Student: The target is the bacterial ribonuclease VapC: MRFWDSSALIPLVCEEAISASCRRLLRNDRSVAVWALTRTEMVSAVRRREREGGLDRDETRSALRRIATLAEHWTEVDALAPVRERAERLLGLHPLASADALQLAAALALAQDRPRGRPFVTADDRLGRAAEAEGFEVAIPRA
The starting minibinder is: GPGRPPTEEERERDEAERQLYHLILGRLEEFIRDAEEHGDDEETIELKRRAYRKWKAEYEEFERRVRAR

Predicted structure:
Amino acid sequence: MRFWDSSALIPLVCEEAISASCRRLLRNDRSVAVWALTRTEMVSAVRRREREGGLDRDETRSALRRIATLAEHWTEVDALAPVRERAERLLGLHPLASADALQLAAALALAQDRPRGRPFVTADDRLGRAAEAEGFEVAIPRA
Amino acid sequence: GPGRPPTEEERERDEAERQLYHLILGRLEEFIRDAEEHGDDEETIELKRRAYRKWKAEYEEFERRVRAR
Repeated sequence: MRFWDSSALIPLVCEEAISASCRRLLRNDRSVAVWALTRTEMVSAVRRREREGGLDRDETRSALRRIATLAEHWTEVDALAPVRERAERLLGLHPLASADALQLAAALALAQDRPRGRPFVTADDRLGRAAEAEGFEVAIPRA
Repeated sequence: GPGRPPTEEERERDEAERQLYHLILGRLEEFIRDAEEHGDDEETIELKRRAYRKWKAEYEEFERRVRAR
């Protein structure tokens, strides 16, 4: 099971330079874990791309269906109680946006604060550095 | 309702937790507002509204617990 940041999941539903790398990571371990807001963030990102002209109507519909398919089988960390204290600590230690701190806190909660040897998947360099500093094995998809 | 006064540590924990609920709810409000403004389909908007209702209910239960302390 790998914890996936939203930035590494978007390439699975919208074609990007790193999409082949993300697909390879998913094939190698289909067990996906995410934070509770990840689905709404992905949907919002797809709709933003459509508004900006980066996706047509059919591409948008296909991307939204792929999000629904991913979400059908993933594991969500979907409560604040297990992540609260961790998120507070991470915001004090790392230069992270609050949304990213919640994702990393969810990963730590899922790992029961034992991140060593556990994969964290992200395309965001700042979040990746914070995850590595917390002790995760960071998987960065590459073009 | 009135209960015993919270300790300083309890007040700090409660305020930190409140701020995280506000962060989550604020993010979802932003997503809903953007979707409505740009005419996203009802299924997309309802996904976000359902998430908002869940987190709003959890926040309201949190505040009830704090007041009962």

Tutor: Every effect on binding here is a computational judgment of a predicted structure, and nothing is measured.

Student: The binder's Glu17 forms a salt bridge with target Arg84, and its Phe31 rests on target Thr40, Glu41 and Ser44. Is E17Y with F31S predicted to bind less well?

Tutor: Yes, far less well. No reliable pose emerges. Losing the charge pair, the ring or both could be responsible.

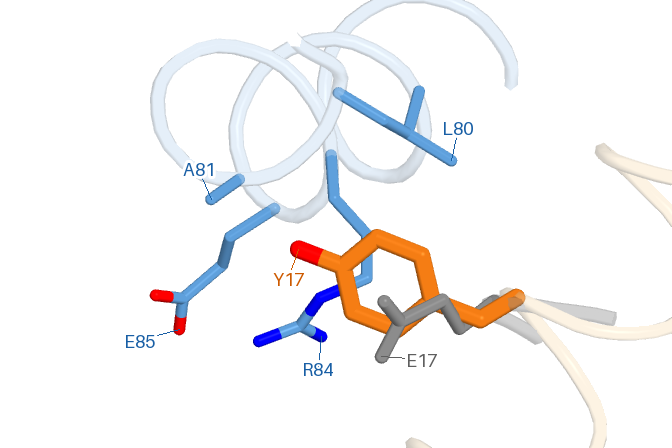
E17Y laid onto the earlier pose near target Leu80 and Arg84, with the old side chain gray, the new one orange and target residues blue. In every panel, a dashed line is a polar contact in that particular model; the discussion ignores those that don't recur across predictions.

Student: How do I24M, F31R and D40E alter the predicted interaction? Besides Phe31, they replace binder Ile24, touching target Leu37, and Asp40, paired with target Arg47 and Arg51.

Tutor: It is greatly diminished, with no dependable pose. Arginine may suit the ring's site poorly, but three mutations share the blame.

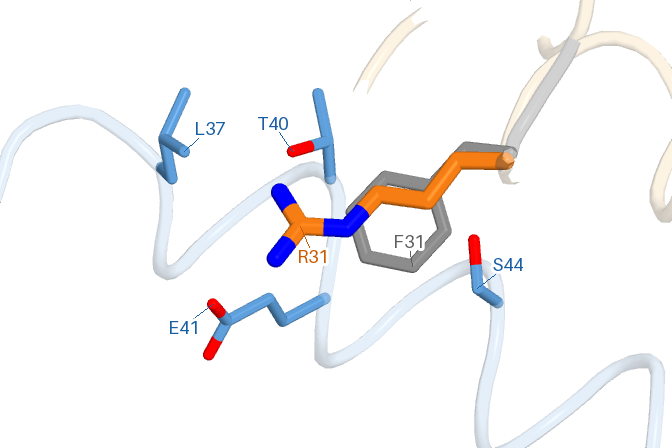
F31R laid onto the earlier pose near target Thr40, Glu41 and Ser44.

Student: Binder Trp55 covers target Trp35, Ala36, Asp78, Ala79 and Leu80. Does W55F sacrifice predicted strength?

Tutor: Yes, a great deal. Phenylalanine reaches only target Ala36, Leu37 and Leu80. This broad patch probably needs tryptophan's larger ring system.

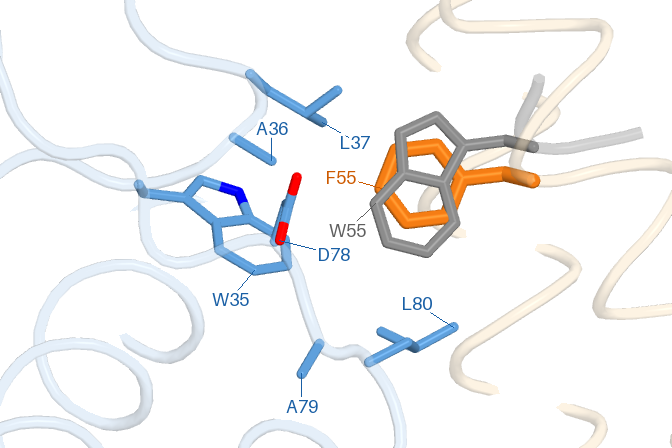
W55F beside target Trp35, Ala36 and Leu80.

Student: Binder Lys48 lies against target Thr40 and hydrogen-bonds to Ser44. With K48M, do we expect gain, loss or no real change?

Tutor: A predicted gain, making this the template, the design we build on. Methionine rests on target Ser44 without the hydrogen bond. An uncharged chain may be easier to bury here than lysine.

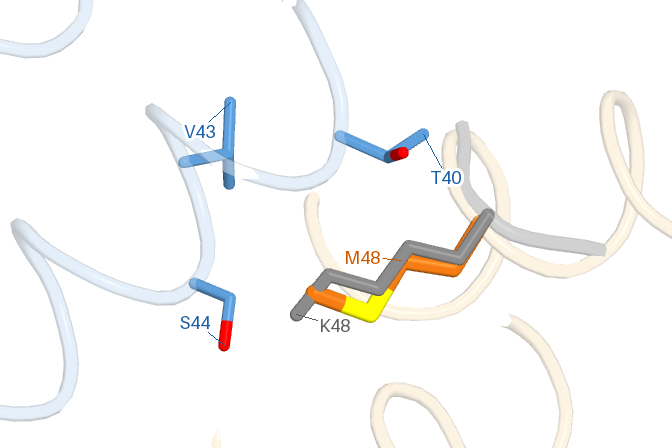
K48M beside target Thr40, Val43 and Ser44.

Student: Next, F31H, D41Y and K54N. Binder Asp41 pairs with target Arg47, and Lys54 grazes target Asp78. Is predicted binding weaker than the template's?

Tutor: Yes, much weaker, and the pose is uncertain. A more polar ring at 31 or the missing acid at 41 might explain it.

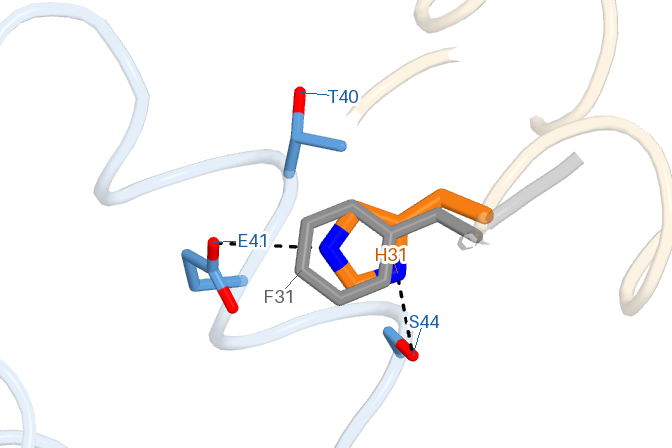
F31H beside target Thr40, Glu41 and Ser44.

Student: What do E17Q and F31G do to the modelled interaction? They again replace the partners of target Arg84 and the Thr40 patch.

Tutor: They diminish it sharply, leaving no trustworthy pose. Glutamine lacks the charge and glycine has no side chain, so both contacts probably suffer.

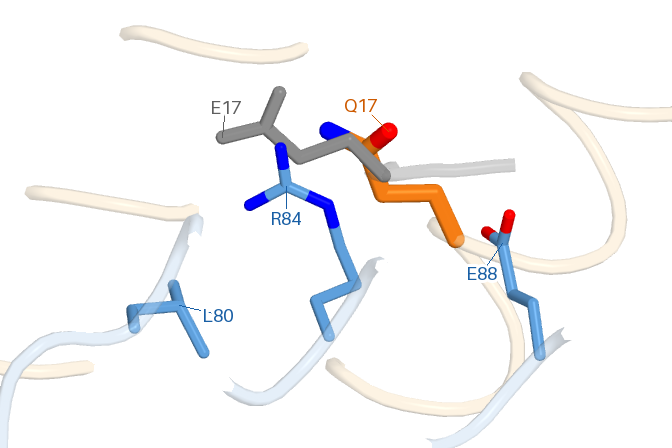
E17Q beside target Leu80, Arg84 and Glu88.

Student: E17D, D41N and K54Y change the binder residues facing target Arg84, Arg47 and Asp78. Do they cost predicted strength?

Tutor: Yes, heavily, with no convincing pose even though Phe31 remains. Shortening one acid and neutralizing another may weaken both arginine pairings.

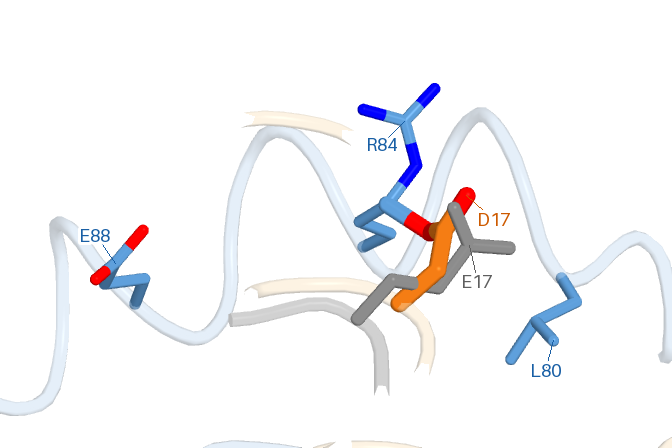
E17D beside target Leu80, Arg84 and Glu88.

Student: Say we make R13G, E17K and D34S. Binder Arg13 has no steady contact, while Glu17 and Asp34 pair with target Arg84 and Arg51. Predicted gain or loss?

Tutor: A large loss. Gly13 skims target Arg84, Lys17 lies against it, and Ser34 hydrogen-bonds to Arg51. Both salt bridges disappear, and glycine may also loosen the helix.

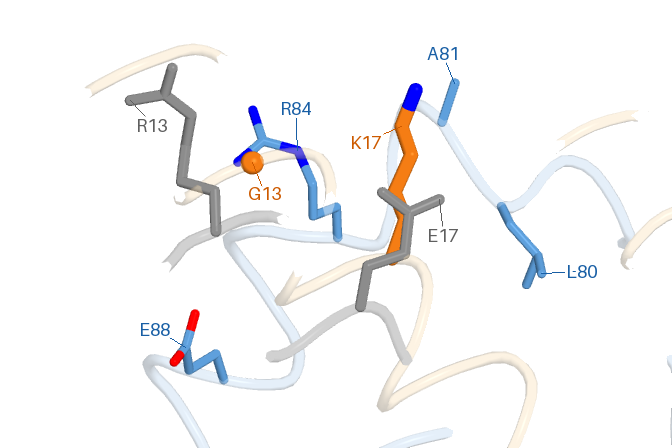
E17K and R13G near target Arg84 and Glu88.

Student: Binder Leu20 sits on target Leu80, Arg84 and Ala87, near Glu17's salt bridge and Trp55's patch. Should E17W, L20Y and W55F together bind less well?

Tutor: Yes, far less well in the prediction. Trp17 touches target Arg84, Tyr20 shifts to Leu102, and Phe55 holds only Leu37 and Leu80. W55F was costly alone and probably contributes.

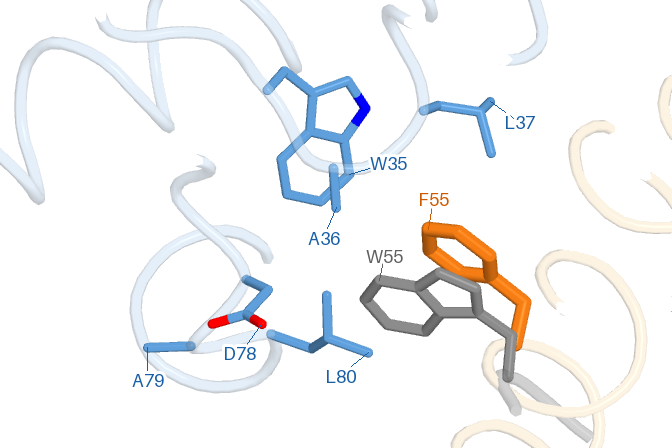
W55F beside target Trp35, Leu37 and Leu80.

Student: How do F31E and T44Q affect the computed interaction? Phe31 covers the target's Thr40 patch, and binder Thr44 hydrogen-bonds to target Arg47.

Tutor: It is greatly diminished. Glu31 hydrogen-bonds to target Ser44, and Gln44 moves to Val43 and Leu64. Those contacts apparently cannot replace the ring's packing and the bond to Arg47.

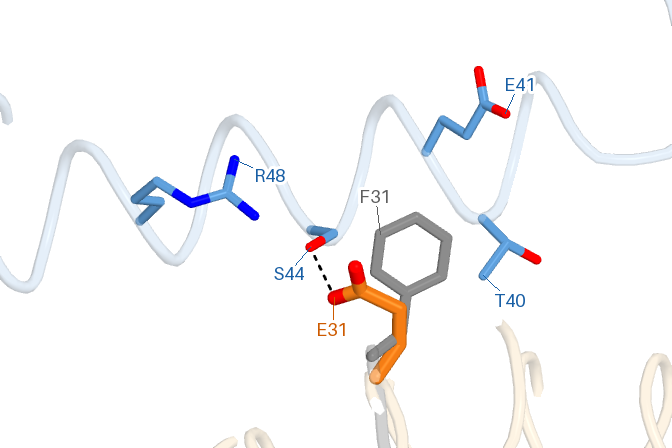
F31E beside target Thr40, Glu41 and Ser44.

Student: Binder Leu47 touches target Arg39 and Val43. Do F31N, L47Y and K54R, which also alter the Thr40 and Asp78 contacts, sacrifice predicted strength?

Tutor: Yes, severely, and no pose is credible. Losing Phe31 is a recurring suspect, though the mutations cannot be separated.

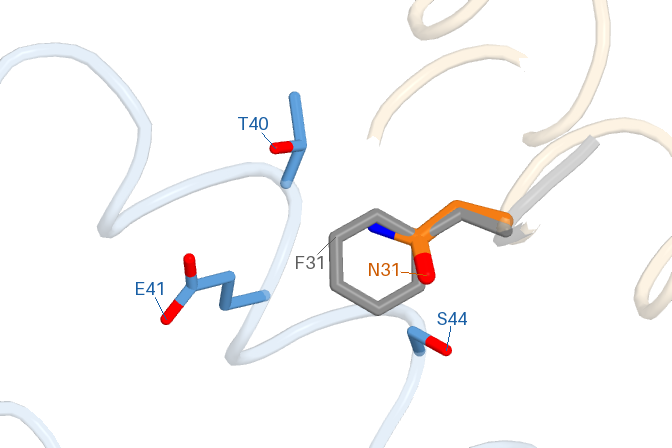
F31N beside target Thr40, Glu41 and Ser44.

Student: Take L20T, D41R and K54A, at the contacts with target Leu80, Arg47 and Asp78. Gain, loss or no change in predicted binding?

Tutor: A large loss. Thr20 no longer reaches target Ala87, and Ala54 has no steady partner. Arg41 sits near target Arg47, Arg57 and Arg61, so repulsion probably replaces attraction.

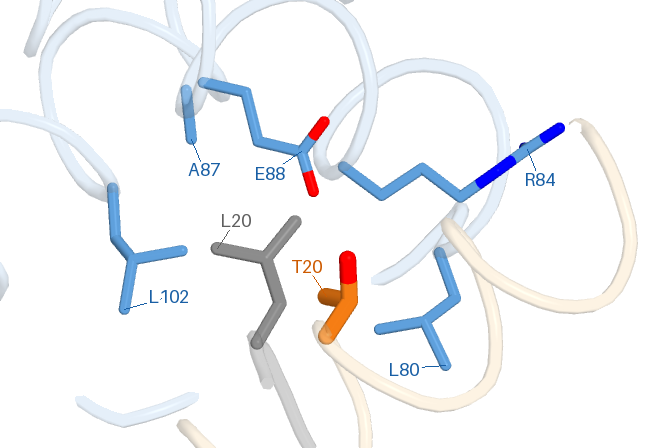
L20T beside target Leu80, Arg84 and Ala87.

Student: F31Y, D41I and L47E change the partners of target Thr40, Arg47 and Val43. Is binding expected to weaken?

Tutor: Yes, greatly. Tyr31 keeps the ring's contacts, but Ile41 touches target Arg47 without a salt bridge, and Glu47 hardly reaches Arg39 and Val43. Those two look the likelier causes.

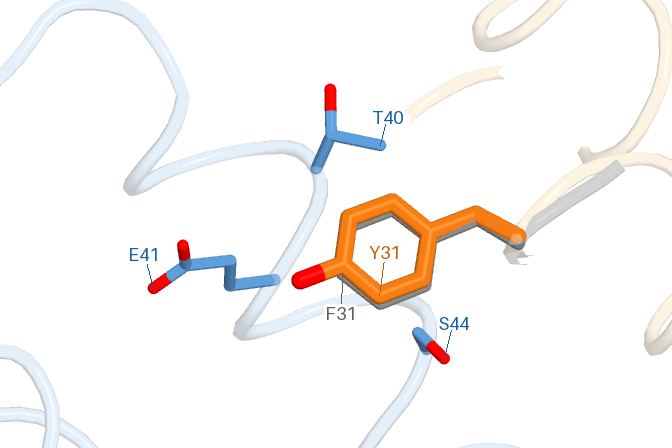
F31Y beside target Thr40, Glu41 and Ser44.

Student: How does L20F alone, replacing the leucine on target Leu80, Arg84 and Ala87, alter the predicted interaction?

Tutor: It is diminished. The ring adds target Trp35, Val83 and Leu102, but binder Glu17 loses its salt bridge and Ala16 leaves target Glu88. The extra bulk may displace its neighbours.

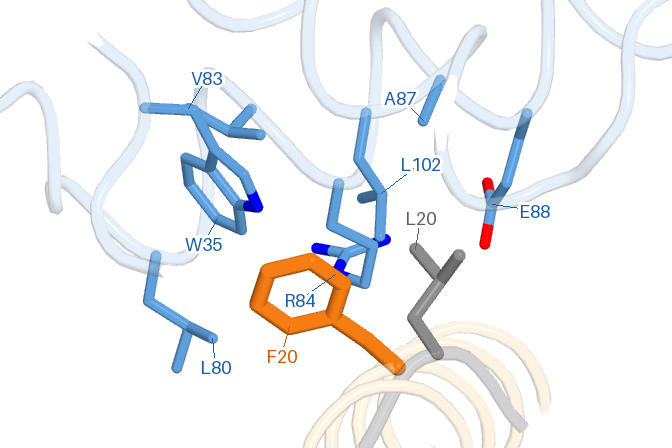
L20F among target Trp35, Leu80, Val83, Arg84 and Leu102.

Student: Does E17W alone, replacing the acid paired with target Arg84, give up predicted strength?

Tutor: Yes, a lot. Tryptophan lies on Arg84 without pairing with its charge. Binder Arg27 gains a salt bridge to target Glu41, but in this template that apparently cannot compensate.

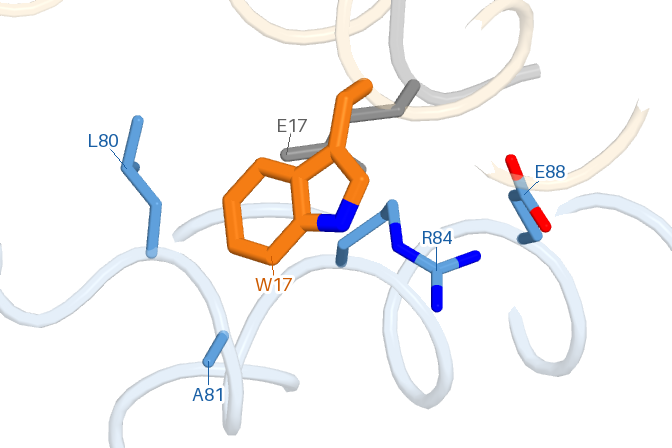
E17W beside target Leu80, Ala81 and Arg84.

Student: Say we combine L20F, M48Y and E58M. Leu20 sits on target Leu80, Arg84 and Ala87, Met48 touches target Ser44, and binder Glu58 brushes target Asp78 and Leu80. What is predicted?

Tutor: A gain, and this becomes the template. Tyr48 covers target Thr40, Val43 and Ser44, hydrogen-bonding to Ser44's backbone. Phe20 reaches target Leu102, Met58 rests on Leu80, and binder Arg27 pairs with target Glu41. Since L20F alone lost ground, its companions probably help, though neither is isolated.

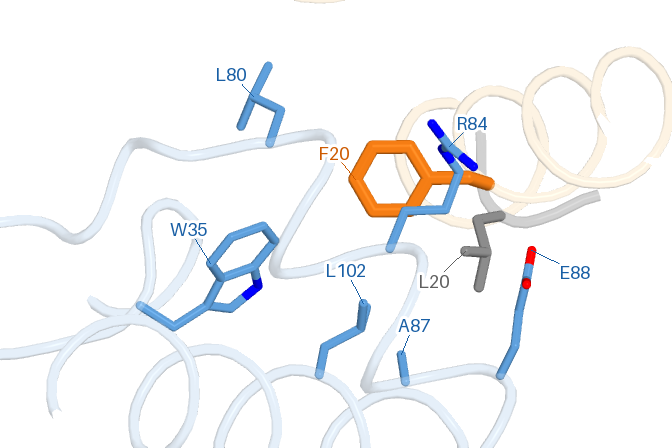
L20F among target Trp35, Leu80, Arg84 and Leu102.

Student: Binder Asp40 pairs with target Arg51 and lies near Arg47 and Glu50, while binder Ala51 grazes target Thr40. Are D40N and A51R predicted to bind less well?

Tutor: Yes, far less well. Asn40 keeps only the contact with target Arg47. The binder's new Arg51 pairs with target Glu76 but approaches Arg39. That repulsion and the lost salt bridge may outweigh the new pair.

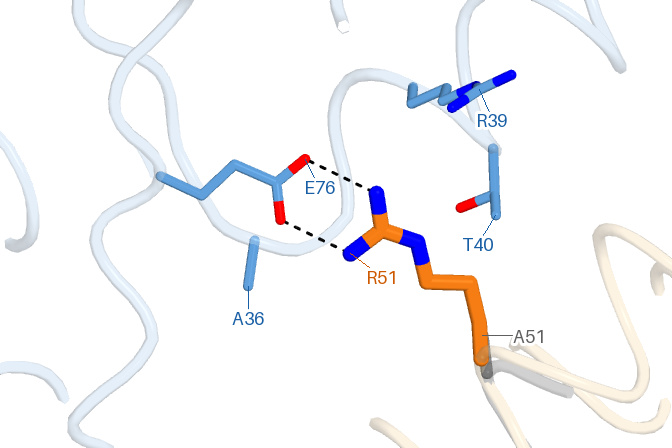
A51R beside target Arg39, Thr40 and Glu76.

Student: In this template, binder Arg13 has no steady contact and Glu17 merely rests on target Arg84. What do R13E and E17W do to the predicted interaction?

Tutor: They enhance it, giving a new template. Glu13 forms a salt bridge with target Arg84, despite nearby Glu85, and Trp17 spreads over Leu80, Ala81 and Arg84. Unlike before, E17W has no salt bridge to break, and Glu13 supplies one, which may explain the difference.

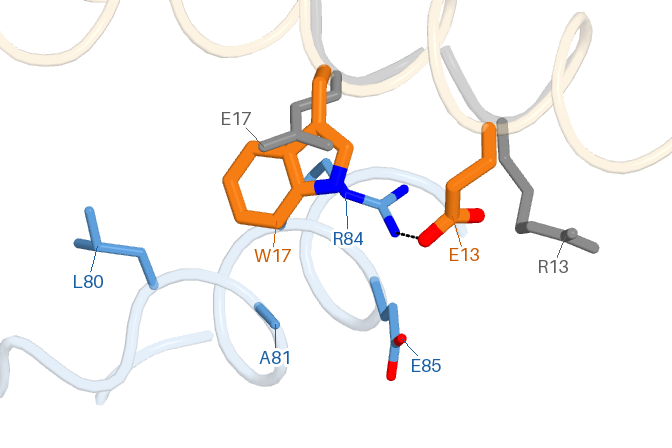
E17W and R13E beside target Leu80, Ala81, Arg84 and Glu85.

Student: Binder Asp41 pairs with target Arg47, and Leu47 touches target Arg39 and Val43. Do D41W and L47Y sacrifice predicted strength?

Tutor: Yes, they do. Trp41 contacts target Arg47, Arg57, Thr60, Arg61 and Leu64, and Tyr47 adds a hydrogen bond to Thr40. However, the Asp41 salt bridge goes, and binder Leu28 leaves target Leu37 and Thr40. The added surface seems not to repay those losses.

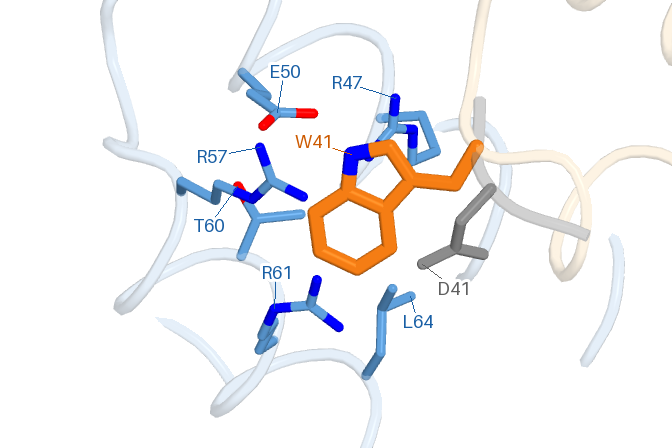
D41W among target Arg47, Arg57, Thr60, Arg61 and Leu64.

Student: Which design is best overall?

Tutor: The one carrying R13E, E17W, L20F, K48Y and E58M. It has a confident modelled interface and is predicted to bind far better than the start: GPGRPPTEEEREEDEAWRQFYHLILGRLEEFIRDAEEHGDDEETIELYRRAYRKWKAMYEEFERRVRAR

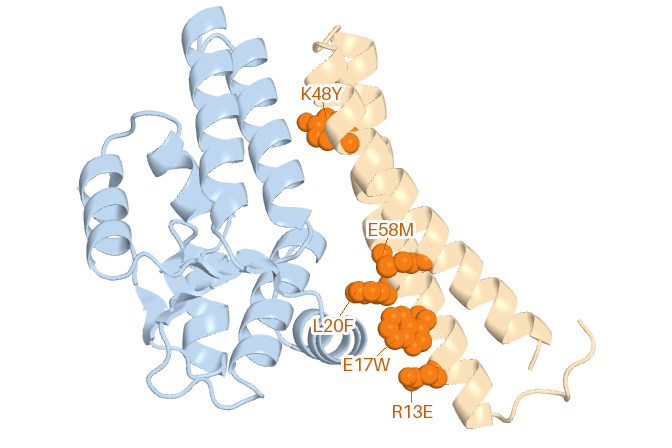
The final complex, with the target pale blue, the binder pale orange and side chains that differ from the start as orange spheres.

Student: So what does this target want from a binder?

Tutor: The predictions favor large rings on two patches. Around target Trp35 and Leu80, keep binder Trp55, supported by Phe20 and Trp17. On target Thr40 and Ser44, use Phe31 and an uncharged residue at 48, such as tyrosine. Nonpolar Ile24, Leu28 and Leu47 cover target Leu37, Thr40 and Val43.

They also favor acids facing the target's arginines: binder Glu13 or Glu17 for Arg84, Asp40 for Arg51, and Asp41 for Arg47.

Avoid shrinking Trp55 or placing positive charges beside those arginines. Every design replacing Phe31 or Asp41 fares worse, although always alongside other mutations. Bulk at 17 and 20 depends on context: each ring lowers predicted binding alone and appears in an improved design only with accompanying changes.